# Mutating a minibinder against a DUF4911 protein

The binder covers a mostly helical surface on a DUF4911 domain-containing protein from Thermodesulfobacteriota, where aromatic and aliphatic side chains lie between charged ones.

Target sequence: MALCSSIQLRISPDRIHYLKFILEGYDGLAILSTLNARQGIVEVRYPPEAEKDLAVLLTEINAEIIK

Starting binder, 79 residues: MSEYELFKYLDFDDYNAENPAIKWFVKEMKKLIKKAGKKRKKFYRIYRKAIKHAKKMPDKDAEEYLELIARVMAKFLAQ

Modelled complex:
Amino acid sequence: MALCSSIQLRISPDRIHYLKFILEGYDGLAILSTLNARQGIVEVRYPPEAEKDLAVLLTEINAEIIK
Amino acid sequence: MSEYELFKYLDFDDYNAENPAIKWFVKEMKKLIKKAGKKRKKFYRIYRKAIKHAKKMPDKDAEEYLELIARVMAKFLAQ
């Protein structure tokens, strides 16, 4: 049973640490896993209540939703 | 309870006068944190970590990073 939603994103590799730093500071927003650092592929798992805030963040960093 | 008074004792001033981007960021985040209400503690945490990370970057990278953080946090507050 899944407790959170999950999405895969493509971002510039040099922006992965920006996303990581934001998520570390914004407690409870989402959990980041780097799937392929060279290609900028990451997975973000998040609870339903974080969806709106996460969308704002993803838009600001020009993240491309893959799946 | 004095947790909401805690922000008066926090170091928002002169954190790094040598880097204009950090000085600008301190001012912007101070404004946002004053308006953050229940999110104040969370926003302060982001602010402290952002400064710590920016100090490890070249000044131009730090500028881009801090502008991004401020933009995102302002949008969080507008929601």

At the start, binder helix 3 lies against target F21, G25 and Y26. Helix 4 covers target Y18, I22, V56, L57 and I61 and forms salt bridges with target R15 and E60. All structures and binding changes here are computed, with none measured in a lab.

Each variant is made from the parent, meaning the best design so far. Mutations and numbered helices always belong to the binder.

## K42→G/R45→S

In helix 3, K42 rests on target Y26, while R45 grazes target G25 and D27. Does the K42→G/R45→S variant bind more or less avidly than the parent?

Less avidly, by prediction, so the parent stays. The variant has no reliable placement on the target. Lost contact with target Y26 or a helix loosened by glycine could be responsible.

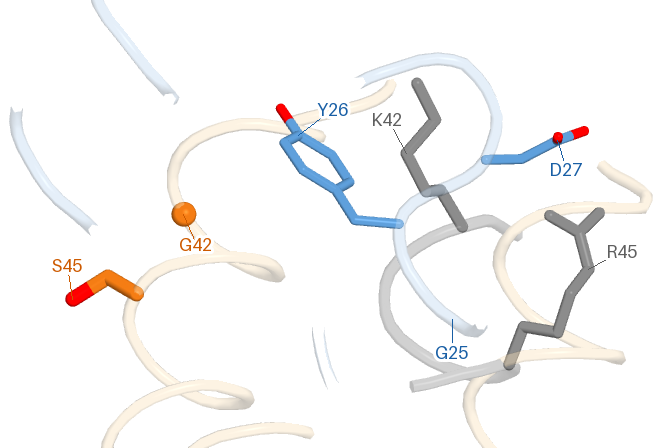
K42→G/R45→S laid onto the parent's pose, with old side chains gray, new ones orange, and target G25, Y26 and D27 blue. Each close-up shows one of several predicted models, with close polar atoms joined by dashes; the text goes by what most predictions agree on, which may be fewer bonds.

## K42→A/K75→N/Q79→R

Binder K42 touches target Y26. K75 in helix 4 meets target V56 and forms a salt bridge with target E60, and the terminal Q79 touches target K52. Should we expect K42→A/K75→N/Q79→R to improve the binder?

No, expect a decline, and the parent is kept. The bound arrangement is uncertain. Neutral asparagine cannot keep the salt bridge, but any of the mutations could contribute.

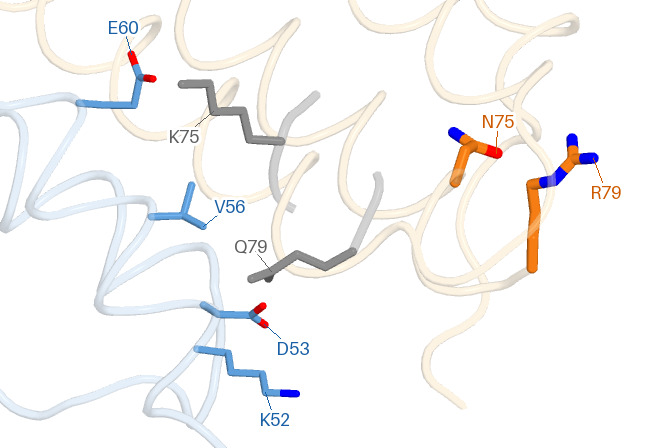
K75→N and Q79→R laid onto the parent's pose, near target K52, D53, V56 and E60.

## F12→K

F12 sits in a binder loop without lasting target contact. Is the F12→K variant a tighter or a looser binder?

Looser, as predicted, and it is dropped. It docks in no dependable way, which contacts do not explain. Perhaps the phenylalanine supports the binder's own fold.

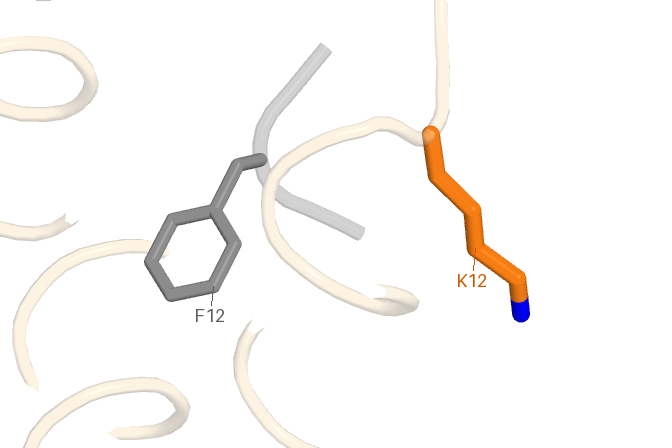
F12→K laid onto the parent's pose, with no target residue close enough to draw.

## Y9→E/H53→Y/Y65→F

Y9 in helix 1 has no regular target contact. H53 in helix 3 leans on target F21, and Y65 in helix 4 on target Y18 and F21. Does Y9→E/H53→Y/Y65→F strengthen, weaken or preserve binding?

It strengthens predicted binding greatly, and this variant becomes the parent. Binder Y53 keeps target F21 and adds packing and a hydrogen bond with target H17, while binder F65 retains the old partners. Binder K49, A50 and I69 also come to rest on target F21. Tyrosine's longer reach and a better enclosure of that target ring are plausible reasons, though no mutation is tested alone.

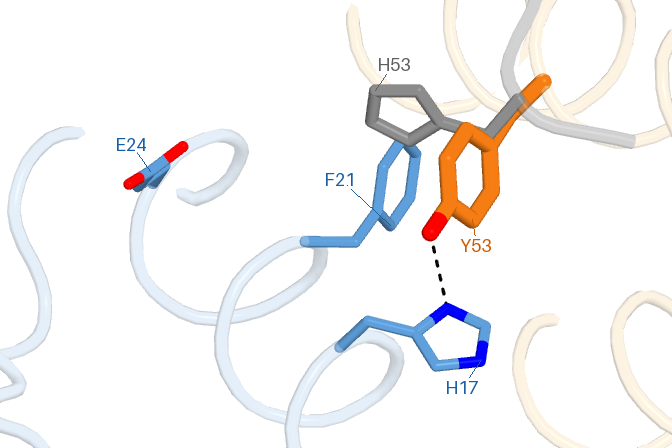
H53→Y beside target H17, F21 and E24.

## K42→G/R71→H/M73→K

K42 in helix 3 and M73 in helix 4 both touch target Y26, and binder R71 forms a salt bridge with target E60. Is K42→G/R71→H/M73→K likely to improve, impair or maintain binding?

It is predicted to impair binding severely, so the parent stands. No credible complex emerges. The mutations may together strip packing from target Y26, put a charge in a nonpolar spot and break the salt bridge.

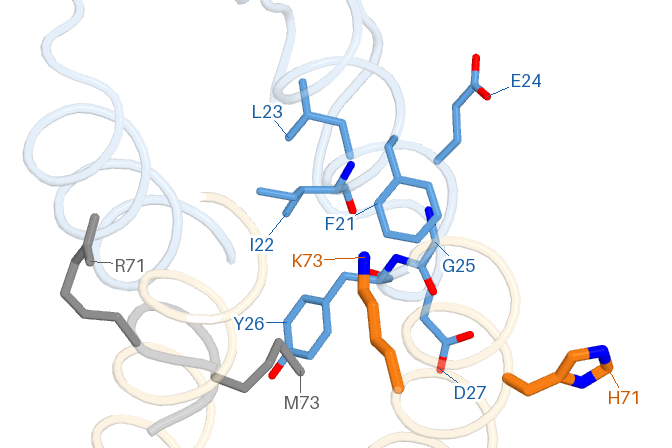
M73→K and R71→H laid onto the parent's pose, with target residues F21 through D27.

## K42→E/Y53→N

In helix 3, K42 lies on target Y26, while Y53 touches target F21 and hydrogen-bonds to target H17. Does the K42→E/Y53→N variant bind more or less avidly?

Less avidly, as computed, and it is set aside. Binder E42 still reaches target Y26, but N53 loses target H17 and only skims F21. Losing the aromatic ring probably outweighs the new contacts, which include a salt bridge from binder K39 to target D53, although the charge reversal may also matter.

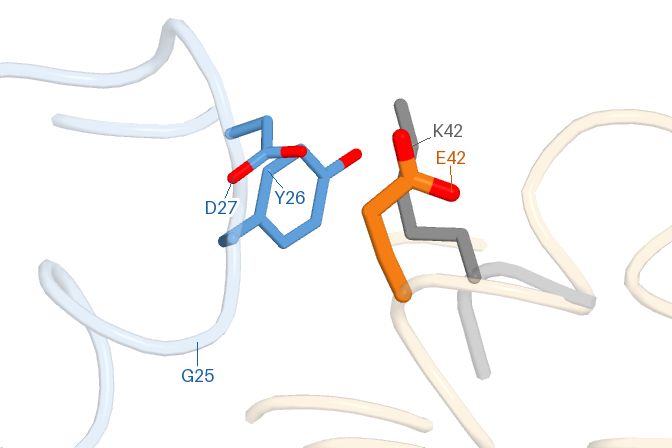
K42→E beside target G25, Y26 and D27.

## I46→M

I46 in helix 3 sits against target G25 and Y26. If we introduce I46→M, should the binder improve?

Yes, improvement is expected, and the mutation is carried forward. M46 contacts target F21 and G25, while binder Q79 loses touch with target V56. Methionine is longer than isoleucine and unbranched, which probably lets it reach across the target's small glycine to the aromatic ring.

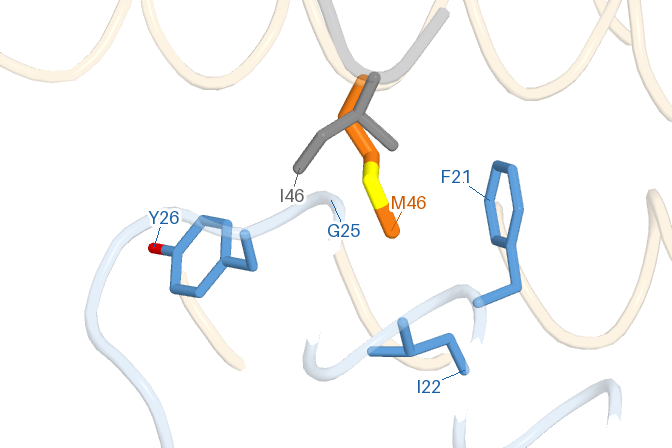
I46→M among target F21, I22, G25 and Y26.

## F76→M

F76 in helix 4 nestles against target Y26, D53 and V56. Is the F76→M variant tighter or looser than the parent?

Looser, by prediction, so phenylalanine stays. M76 touches the same residues, but binder R45 loses a salt bridge with target D27. A flexible chain may fill this site less well than a broad, rigid ring.

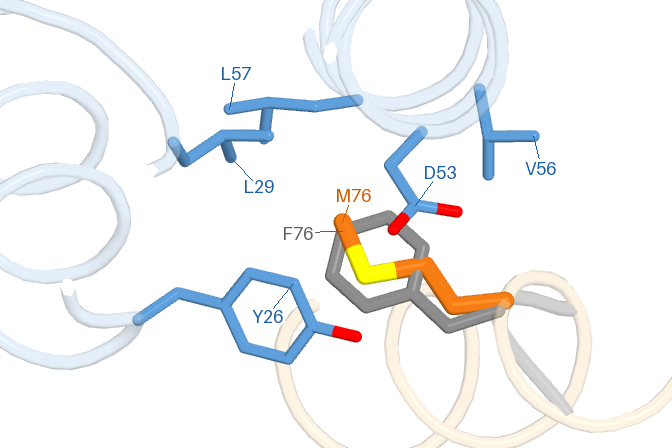
F76→M among target Y26, L29, D53, V56 and L57.

## F43→Q/E64→V/Q79→S

F43 in helix 3 touches target Y26. E64 in helix 4 pairs with target R15 and lies on target Y18, while binder Q79 touches target K52 and hydrogen-bonds to target D53. Does F43→Q/E64→V/Q79→S strengthen, weaken or preserve binding?

It weakens predicted binding sharply, and the parent remains. S79 keeps the hydrogen bond, but Q43 and V64 hardly reach the target's rings, and the salt bridge to target R15 disappears. Binder R45 and Y53 also lose their polar links to target D27 and H17. These losses probably add up, despite a new contact between binder V72 and target I22.

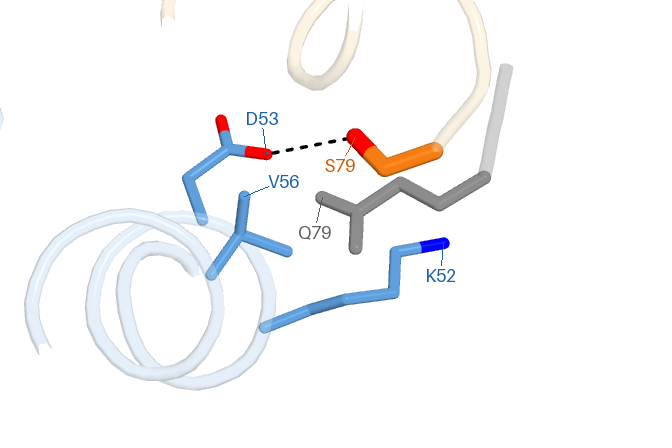
Q79→S beside target K52, D53 and V56.

## K39→S

K39 in helix 3 only brushes target Y26. Would you estimate that K39→S improves, impairs or maintains binding?

It impairs predicted binding severely, so lysine stays. The variant cannot be placed with confidence, and so faint a contact does not explain that. Lysine's charge, or its greater preference for helices, may matter.

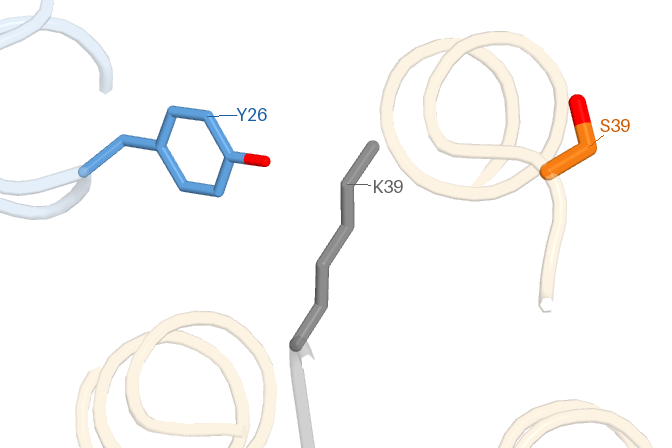
K39→S laid onto the parent's pose, near target Y26.

## K75→R

K75 in helix 4 lies along target V56 and E60, forming a salt bridge with the latter. Does the K75→R variant bind more or less avidly?

About equally avidly, by prediction, and the parent is retained. Arginine reproduces those contacts, suggesting that either long, positive side chain suits this position.

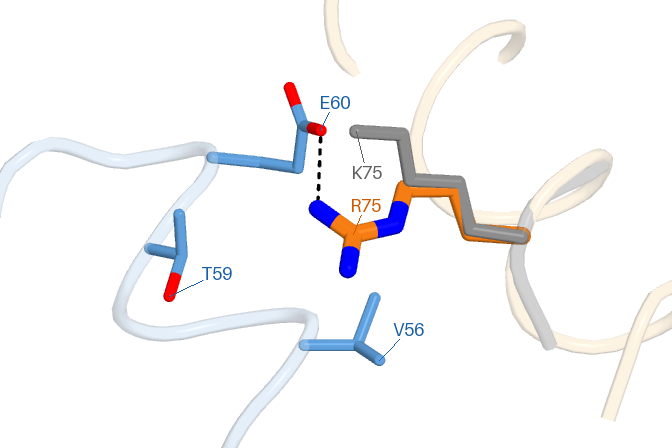
K75→R beside target V56, T59 and E60.

## F43→Y/I69→E

F43 in helix 3 meets target Y26, and I69 in helix 4 presses on target F21 and I22. Should we expect F43→Y/I69→E to improve the binder?

No, expect a decline, so neither mutation is kept. Y43 still meets target Y26, but E69 merely grazes target I22 and Y26. Binder K42 and M73 also leave target Y26, although binder R71 and F76 gain packing. A carboxylate facing a hydrophobic patch is the likelier cause.

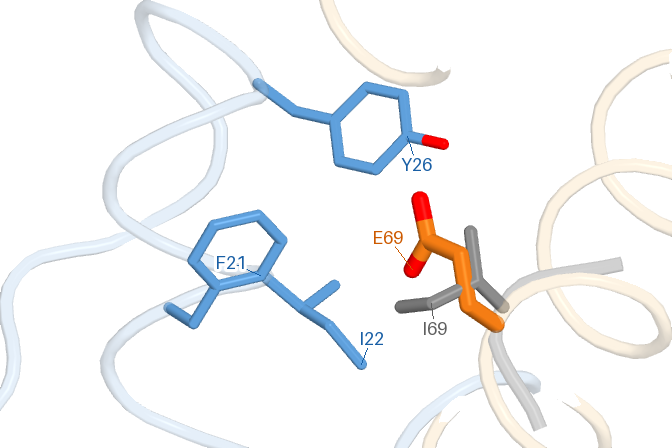
I69→E near target F21, I22 and Y26.

## V72→I/F76→Y

In helix 4, V72 contacts target L57 and E60, and F76 contacts target Y26, D53 and V56. Is the V72→I/F76→Y variant a tighter or a looser binder?

Much looser, as computed, and the parent stays. No trustworthy bound structure is found. The additions are only a methyl and a hydroxyl, so this region may have little spare room, but their effects cannot be separated.

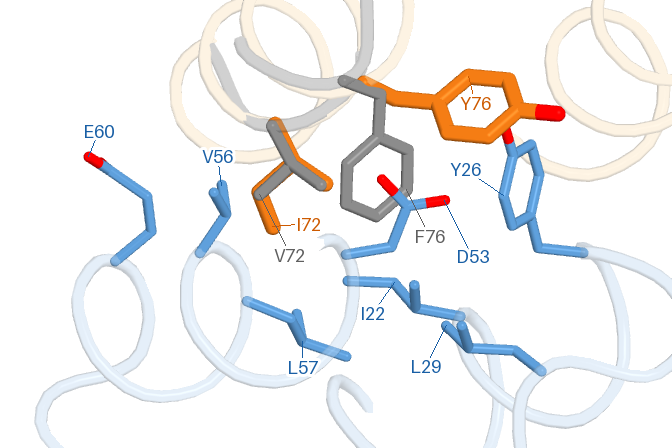
V72→I/F76→Y laid onto the parent's pose, among target I22, Y26, L29, D53, V56, L57 and E60.

## P20→E

P20 in helix 2 makes no persistent contact with the target. Does P20→E strengthen, weaken or preserve binding?

It roughly preserves predicted binding, and the parent is unchanged. Glutamate does not engage the target either, which probably explains the tolerance.

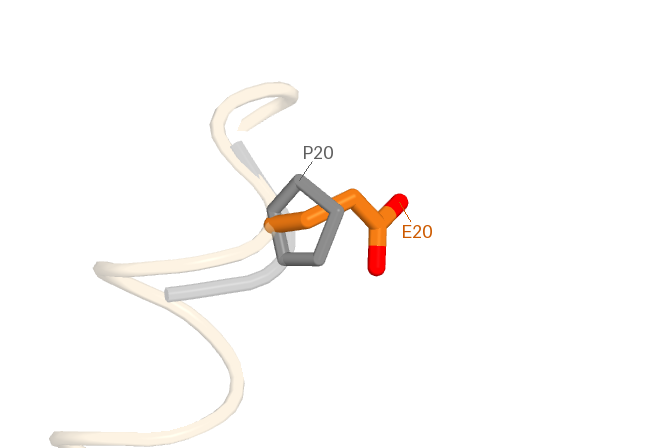
P20→E, with no target residue close enough to draw.

## F43→L/D61→E

F43 in helix 3 rests on target Y26, and D61 in helix 4 just reaches target Y18. Is F43→L/D61→E likely to improve, impair or maintain binding?

It is predicted to improve binding, and this variant becomes the parent. L43 only skims target Y26, and E61 brushes target H17 and Y18. Elsewhere, binder R71, F76 and Q79 gain packing against target E60, L57 and V56, respectively. The mutated residues' own contacts explain little, but helix 4 may settle more closely.

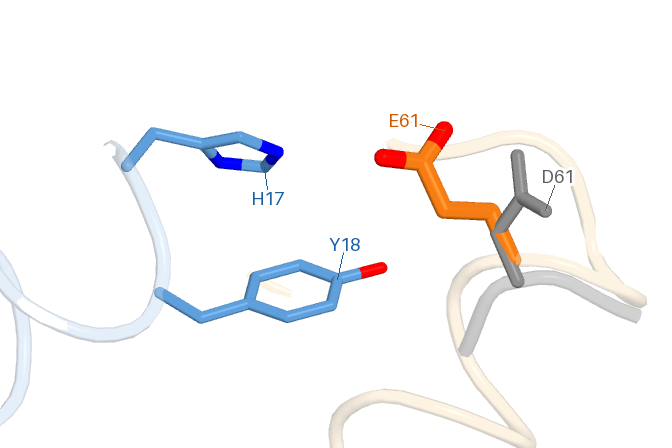
D61→E beside target H17 and Y18.

## K49→T/F76→M

K49 in helix 3 lies on target F21, and F76 in helix 4 now touches target Y26, L29, D53, V56 and L57. Does the K49→T/F76→M variant bind more or less avidly?

Less avidly, by prediction, so it is dropped. T49 touches target G25 instead, M76 keeps only target D53, and binder M46 loses target F21 and I22. New polar links to target E24 and D53 apparently cannot repay the lost hydrophobic packing, in keeping with the decline for F76→M alone.

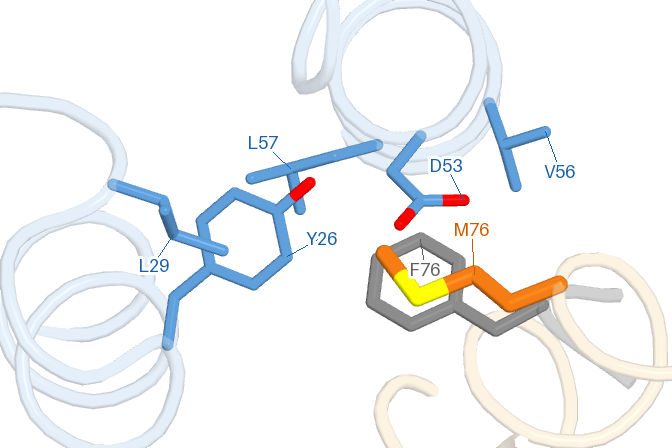
F76→M with target Y26, L29, D53, V56 and L57.

## L10→V/K49→T/L66→Y

Binder K49 touches target F21, whereas L10 in a loop and L66 in helix 4 have no consistent target contact. If we introduce L10→V/K49→T/L66→Y, should the binder improve?

No, expect a steep decline, and the parent stands. The complex is too uncertain for contacts to be read. Threonine may give up target F21, and replacing the leucines may disturb the binder's fold.

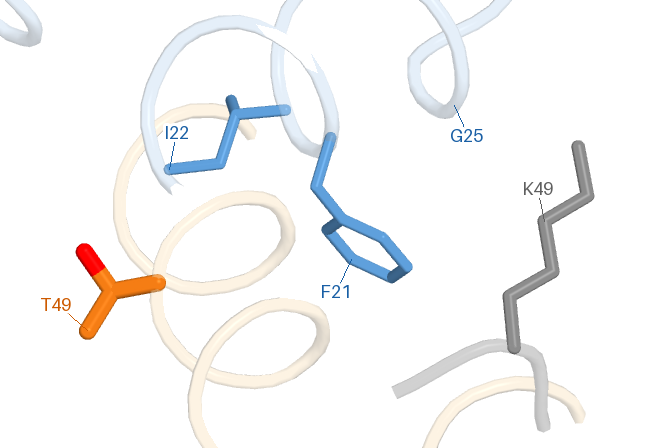
K49→T laid onto the parent's pose, near target F21, I22 and G25.

## The resulting design

The best design overall carries Y9→E/F43→L/I46→M/H53→Y/D61→E/Y65→F. It is predicted to bind far better than the start, and its interface is modelled with confidence.

Final sequence: MSEYELFKELDFDDYNAENPAIKWFVKEMKKLIKKAGKKRKKLYRMYRKAIKYAKKMPDKEAEEFLELIARVMAKFLAQ

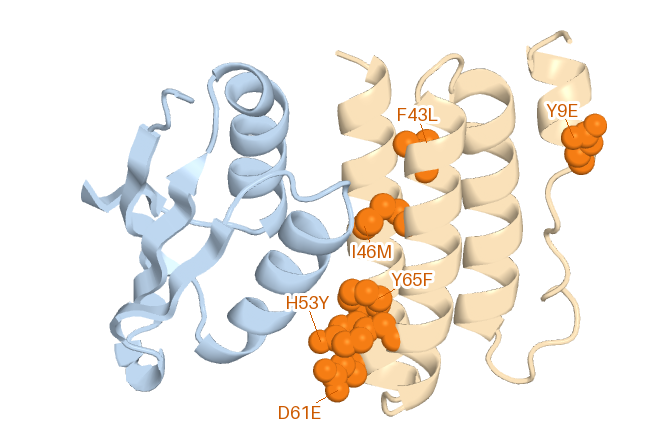
The whole final complex, with the target pale blue, the binder pale orange and side chains that differ from the start as orange spheres.

## What this target wants from a binder

The predictions favor nonpolar cover over target Y18, F21 and I22. Methionine at binder position 46 is the only gain shown by a single mutation. Binder Y53, which also hydrogen-bonds to target H17, and F65 supply aromatic rings, though they arrive together with Y9→E. Binder A50, L68, I69 and the long chain of K49 complete the cover.

Around target Y26, V56 and L57, the predictions favor keeping the binder's F76 ring, compact V72 and hydrophobic M73. At the edges, they favor complementary charges: binder E64 by target R15, R45 by target D27, and R71 with either lysine or arginine at 75 by target E60. Binder Q79 adds a hydrogen bond to target D53.

They disfavor methionine at 76 and, on evidence from combined mutations, a charge at 69 or 73, shorter side chains at 49 or 53, and extra bulk at 72 and 76 together. Every variant replacing binder K42 fares worse, though none isolates it. The predictions also favor keeping binder F12 and K39, so avoid assuming that a residue with little target contact is free to change.